# Designing a minibinder against EIIABC-Fru

A histidine on a strand, flanked by loops and a largely hydrophobic helical surface, marks this site on EIIABC-Fru from Eubacteriales.

Target sequence: MKIREVIDENTVNLELEANDRDSVIRELAKMLNHNGLIQDLECFIQSVLEREKICSTYSTSELAVPHGISPSVRKAGLCFGRLTSAIDWDGDQETPVRYVFLIAIPQAEDEAVINRHLEMISSIAVSALQEDNLEKWGKVKDAEEFLATLETADGRG

Starting minibinder, 64 residues: MSIQEQALRLLRRLEAGESVDSVYEYMDPRLRKLYDNLRERMGGRLSSPEQRKRFMKVFLKLFI

Co-folded model of the target and the binder:
Amino acid sequence: MKIREVIDENTVNLELEANDRDSVIRELAKMLNHNGLIQDLECFIQSVLEREKICSTYSTSELAVPHGISPSVRKAGLCFGRLTSAIDWDGDQETPVRYVFLIAIPQAEDEAVINRHLEMISSIAVSALQEDNLEKWGKVKDAEEFLATLETADGRG
Amino acid sequence: MSIQEQALRLLRRLEAGESVDSVYEYMDPRLRKLYDNLRERMGGRLSSPEQRKRFMKVFLKLFI
């Protein structure tokens, strides 16, 4: 799977302004919708919010990976946001987030198909575990520079 | 038990202080295969116990 098949410059926001987790999720979901990936925007947003209620998608190093499996997703996709100011993801003053990957997965009857989509996109989130990528993400000036960090981390060369 | 339910139970054990190795041993074969495939793509990047724990937490959260 090639990274540019699931994310492009239209779903990268490096100047995201939002005050809380739910606002971040809504803004990123709007970007996926404008890029043609979402059929019913509010339905998809609710699937992501319901997933967050199970357990926080906060990851250390100011990263969160909210995601939703929904019949409102036409095609698996990824959206990235860099917040202009870190937010308190869980409202507990322990979960600062500046970098967010929103992952959209189509609903399927076969769980193996759903899990294959998650495995495919999860390889992108794994690159976020590299400390030098998080430093680079704070400094990239446009979407193409950001996307280049993902292609290098995925080992595509 | 669904992969989601398994991932959540394993995440709770990891957060309660169980080691990465102990939690890995409790993964059923289906979840373990998914985990192993992703870990293999990391190569040697998971050199410290902290990096391995962080990786497992992210993996489990993505499958919940």
């Amino acid at each position: 799977m090639k990274i540019r098949e699931v994310i492009d410059e239209n779903t990268v926001n490096l100047e995201l302004e939002a005050n809380d987790r739910d606002s971040v999720i809504r803004e990123l979901a709007k970007m996926l919708n404008h890029n043609g990936l979402i059929q019913d925007l509010e339905c998809f947003i609710q699937s992501v919010l319901e997933r967050e209620k199970i357990c926080s998608t906060y990851s250390t190093s100011e990263l969160a990976v909210p995601h939703g499996i929904s019949p409102s997703v036409r095609k698996a996709g990824l959206c990235f946001g860099r917040l202009t100011s870190a937010i308190d993801w869980d409202g507990d003053q322990e979960t600062p987030v500046r970098y967010v990957f929103l992952i959209a997965i189509p609903q399927a009857e076969d769980e193996a198909v759903i899990n294959r989509h998650l495995e495919m996109i999860s390889s992108i989130a794994v690159s976020a575990l590299q400390e030098d990528n998080l430093e680079k993400w704070g400094k990239v000036k446009d979407a193409e520079e950001f996307l280049a960090t993902l292609e290098t981390a995925d080992g595509r060369g | 038990m669904s992969i989601q339910e398994q991932a959540l139970r394993l995440l709770r054990r990891l957060e309660a202080g169980e080691s990465v190795d102990s939690v890995y041993e409790y993964m059923d074969p289906r979840l373990r295969k998914l985990y192993d495939n992703l870990r293999e793509r990391m190569g040697g990047r998971l050199s410290s116990p902290e990096q391995r724990k962080r990786f497992m937490k992210v993996f489990l959260k993505l499958f919940i």

All structures and outcomes here are model predictions, and none has been checked by experiment. Edits are always to the binder, and each mutant is compared with the parent, the best design so far.

## 1. What does L38E do in helix 3?

Prediction: The mutant ranks lower. Leucine rests against target S122 and S123, whereas glutamate touches S123 and V126. A charge probably sits poorly against this uncharged patch.

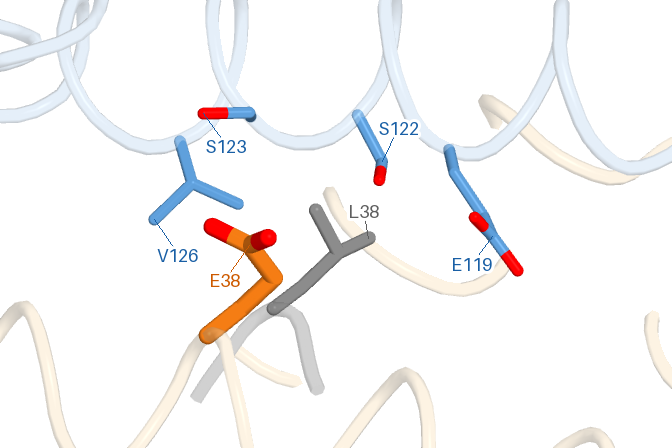
L38E near target S122, S123 and V126, with the old side chain gray, the new one orange and target residues blue. Throughout, dashed lines are the polar contacts of just the one model drawn; the text counts only contacts that most of the models share.

## 2. How do L11I, R54K and F63A fare together?

Prediction: They score below the parent. In helix 4, lysine 54 trades arginine's hydrogen bond to target T60 for contact with L129, and alanine 63 loses target L118. Position 11 still only grazes target C55. Either loss could matter.

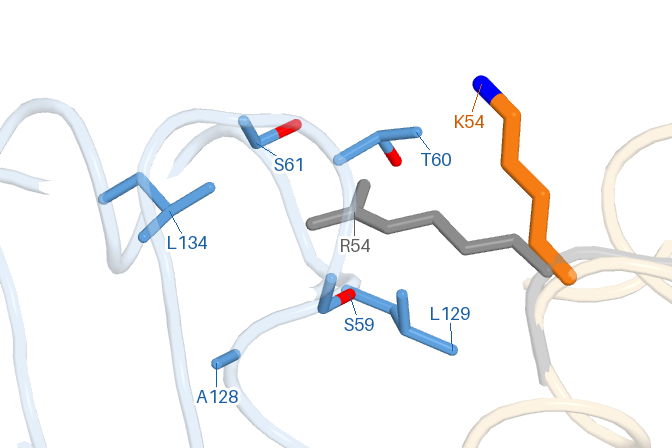
R54K near target T60 and L129.

## 3. What about L11I alone?

Prediction: This helix 1 edit is expected to hurt. Both side chains just brush target C55, and binder K61 gains contact there, so the contacts do not explain the drop.

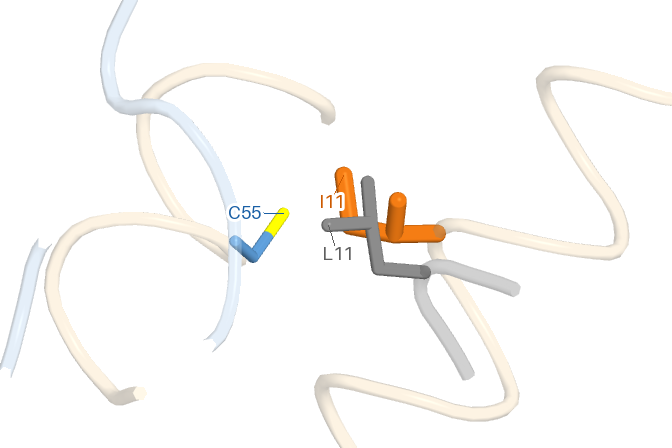
L11I beside target C55.

## 4. What follows from F55Y in helix 4?

Prediction: The mutant scores below the parent. Phenylalanine lies against target V126 and L129, but tyrosine keeps only L129. Its hydroxyl may suit this hydrophobic surface poorly.

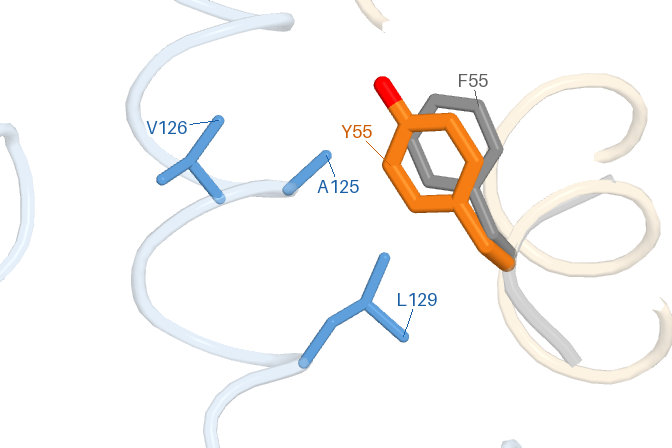
F55Y near target V126 and L129.

## 5. How does N37D with L62M compare?

Prediction: The pair ranks lower. In helix 3, asparagine's hydrogen bond to target E119 gives way to a likely repulsion between two acids. In helix 4, methionine retains target V65 and S122 but loses A125. Neither edit is isolated.

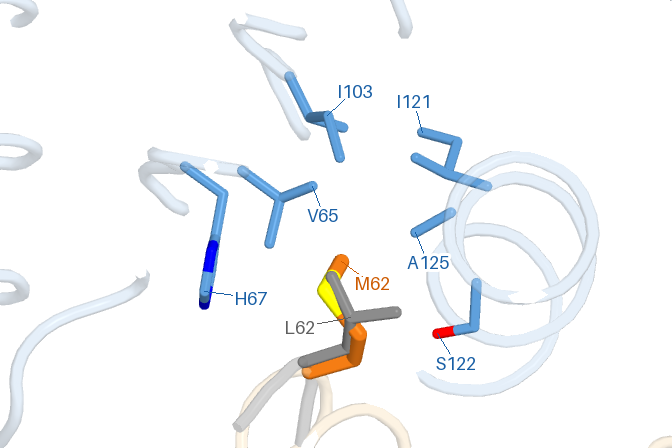
L62M among target V65, S122 and A125.

## 6. What happens with K61P in helix 4?

Prediction: It ranks far lower. Lysine hydrogen-bonds to the backbone of target S56 and Y58, while its own backbone bonds to target R51 and H67. Proline keeps only the R51 bond. It has no donor to reach the loop and may also distort the helix.

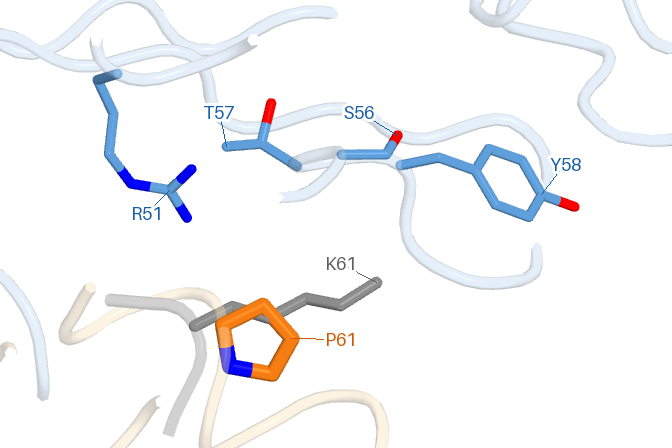
K61P near target R51, S56 and Y58.

## 7. What is the effect of R30Q in helix 3?

Prediction: The mutant ranks higher and becomes the parent. Arginine's salt bridge to target E111 disappears, and glutamine finds no lasting partner. The bridge seems dispensable, though the contacts leave the gain unexplained.

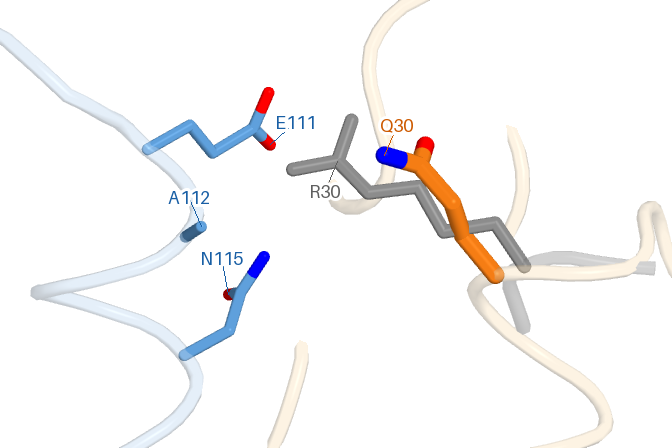
R30Q near target E111 and N115.

## 8. Where do R45L and F55W land?

Prediction: They land below the parent in score. Leucine 45, in a loop, still touches target Q130 but cannot form arginine's hydrogen bond to it. Tryptophan 55 keeps target V126 and L129. The missing bond or the bulkier ring could be responsible.

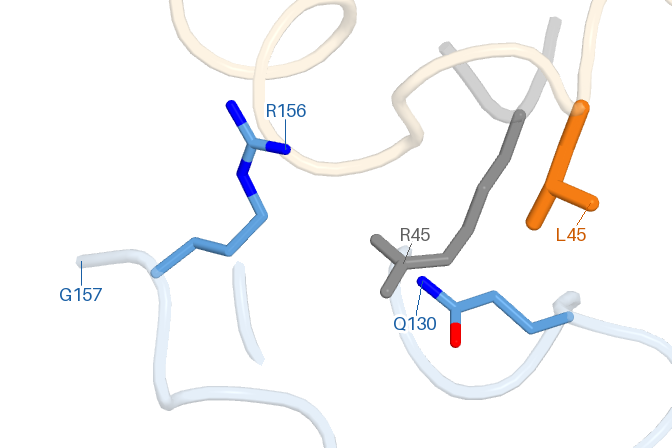
R45L near target Q130 and R156.

## 9. What comes of R12Y, K61Q and F63N?

Prediction: The mutant scores far below the parent. Glutamine 61 preserves lysine's hydrogen bonds and adds one to target S59, while position 12 in helix 1 still skims target I54. Asparagine 63 hardly reaches target L118, where phenylalanine covered N115, L118 and E119. That lost packing is a plausible cause, though lysine's charge goes too.

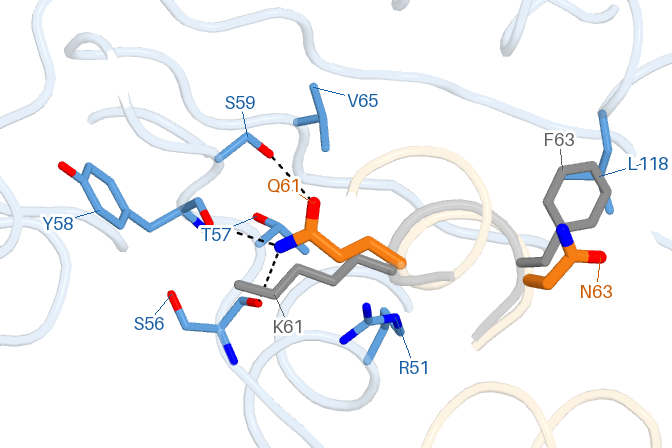
K61Q and F63N near target S56, Y58, S59 and L118.

## 10. How do R45P, L62I and F63W perform?

Prediction: Together they are expected to hurt greatly. Proline 45 abandons target Q130. Isoleucine 62 loses target V65, although its backbone bonds to H67. Tryptophan 63 keeps the ring's partners. Lost contacts and altered side-chain shapes may share the blame.

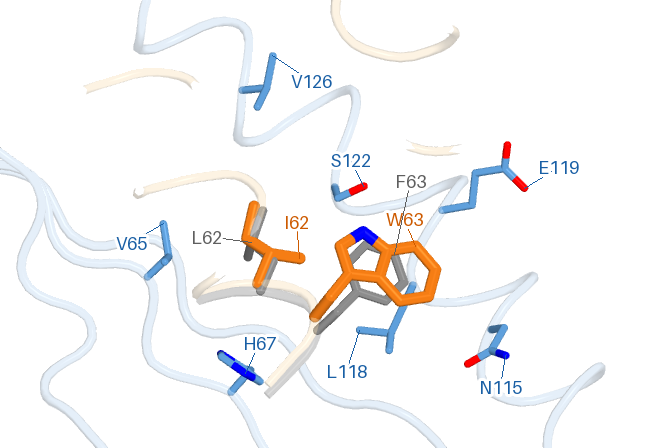
L62I and F63W near target V65, H67 and L118.

## 11. What do I3Y, L62W and I64D bring?

Prediction: The mutant ranks far lower, and its position on the target is too uncertain to read contacts. In the parent, I3 in helix 1 bonds through its backbone to target E111, L62 meets target V65 and S122, and terminal I64 meets target R51 and C55. Added bulk or charge may disrupt this fit.

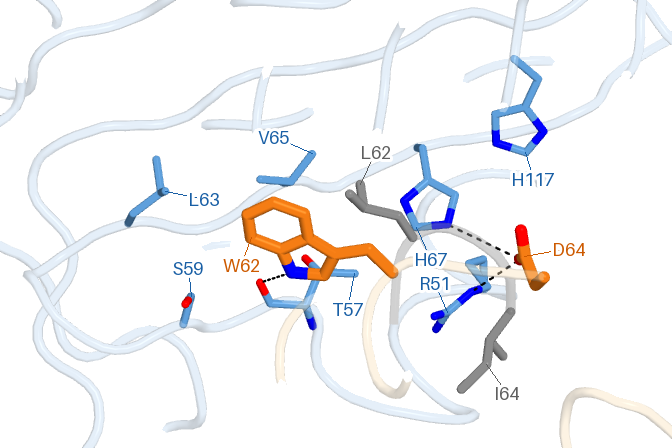
L62W and I64D near target R51, V65 and H67.

## 12. How does helix 3 respond to K33R and L38A?

Prediction: The mutant scores above the parent and replaces it. Position 33 has no stable target contact either way. Leucine 38 touched target E119, S122 and S123, while alanine only grazes S122 and V126. Binder I3 and L34 gain target L118, and Q30 bonds to target N115, though N37 loses its E119 bond. A small, uncharged side chain may let the helix settle differently, but neither edit is tested alone.

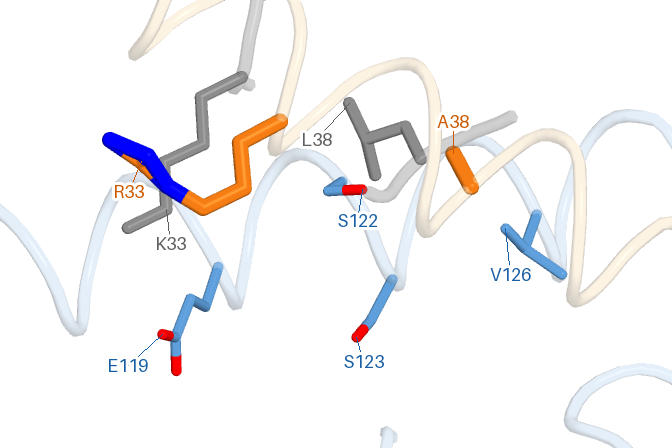
L38A and K33R, with target E119, S122, S123 and V126.

## 13. What results from Q4A with F63W?

Prediction: The pair scores far below the parent. Position 4 in helix 1 stays off the target. Tryptophan 63 keeps target L118 but exchanges I121 and S122 for N115 and E119, and binder R54 loses its bonds to target S59 and T60. The larger ring may not fit where phenylalanine does.

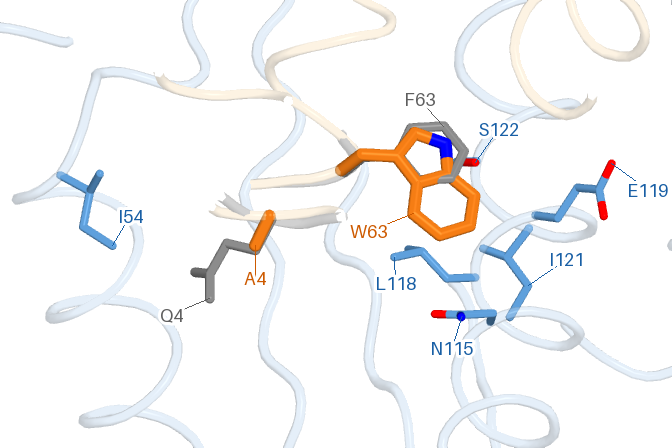
F63W and Q4A, with target L118, I121 and S122.

## 14. How do Q4P, V58A and L62M combine?

Prediction: They are expected to help, and all are carried forward. Position 4 remains out of contact. In helix 4, alanine 58 releases target S59 but keeps L129, and methionine 62 adds target I124 and L129 to leucine's V65, I121 and A125. Binder R54 swaps its hydrogen bonds for a salt bridge to target E131. Since L62M also appears in mutant 5, any benefit may depend on context, perhaps room left by alanine.

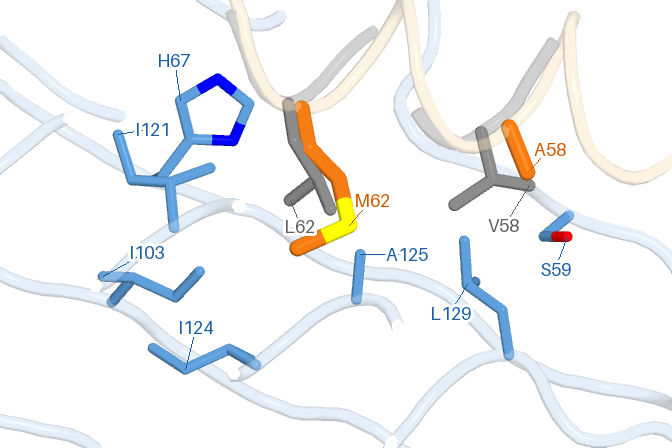
L62M and V58A near target I121, I124, A125 and L129.

## 15. What changes with K61R and F63M?

Prediction: This mutant ranks lower. Arginine keeps the charge but loses lysine's bonds to target S56 and Y58, suggesting that shape matters. Methionine 63 holds target I121 but gives up L118 and S122.

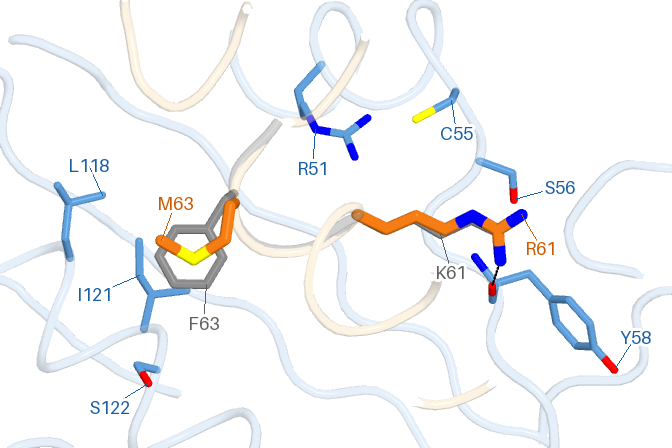
K61R and F63M near target S56, Y58, L118 and I121.

## 16. How do R12H, L34I and K61L rank?

Prediction: The trio is expected to hurt. Histidine 12 loses arginine's bond to the backbone of target I54. Isoleucine 34, in helix 3, keeps target L118 but not E119 or S122. Leucine 61 touches target T57 but cannot hydrogen-bond to the S56 and Y58 backbone. Any of these losses could contribute.

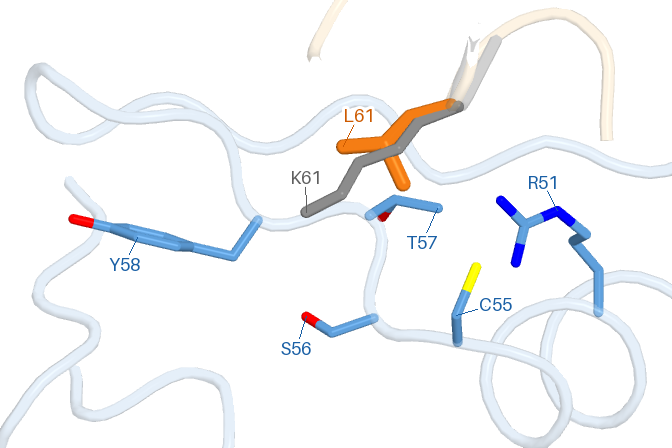
K61L near target S56, T57 and Y58.

## What does this target want from a binder?

Mutant 14 is the overall best, ranking far higher than the start with a confidently modelled interface. It carries Q4P, R30Q, K33R, L38A, V58A and L62M.

Final sequence: MSIPEQALRLLRRLEAGESVDSVYEYMDPQLRRLYDNARERMGGRLSSPEQRKRFMKAFLKMFI

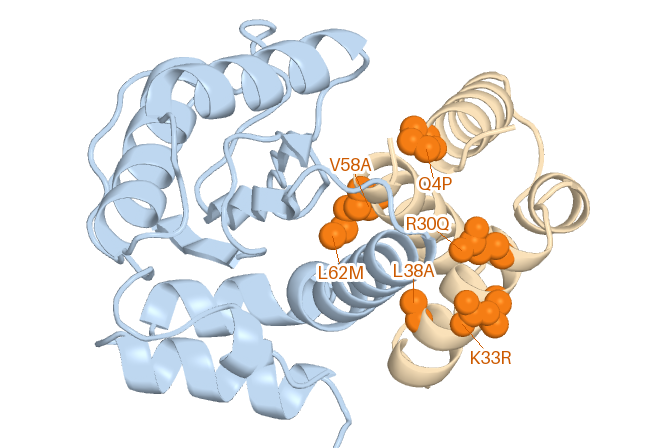
The final complex, with the target pale blue, the binder pale orange and side chains changed from the start as orange spheres.

The predictions favor an interface led by the end of binder helix 4. Lysine at 61 bonds to the backbone of target S56 and Y58. Phenylalanine at 63 covers target L118, I121 and S122. Every mutant altering either position ranks lower, though only K61P is isolated. Flexible, hydrophobic methionine at 62 spans target V65 to L129, with phenylalanine at 55 also against L129.

Small side chains at 38 and 58 appear in the best design, and neutral glutamine is preferred to arginine at 30. Around the edges, binder arginines 12, 41, 45 and 54 supply polar links to target I54, D154, Q130 and E131, respectively.

The predictions argue against glutamate at 38, tyrosine at 55, proline at 61 and isoleucine at 11. With less certainty, since they come in combinations, they also disfavor an acid at 37 beside target E119 and tryptophan at 62 or 63.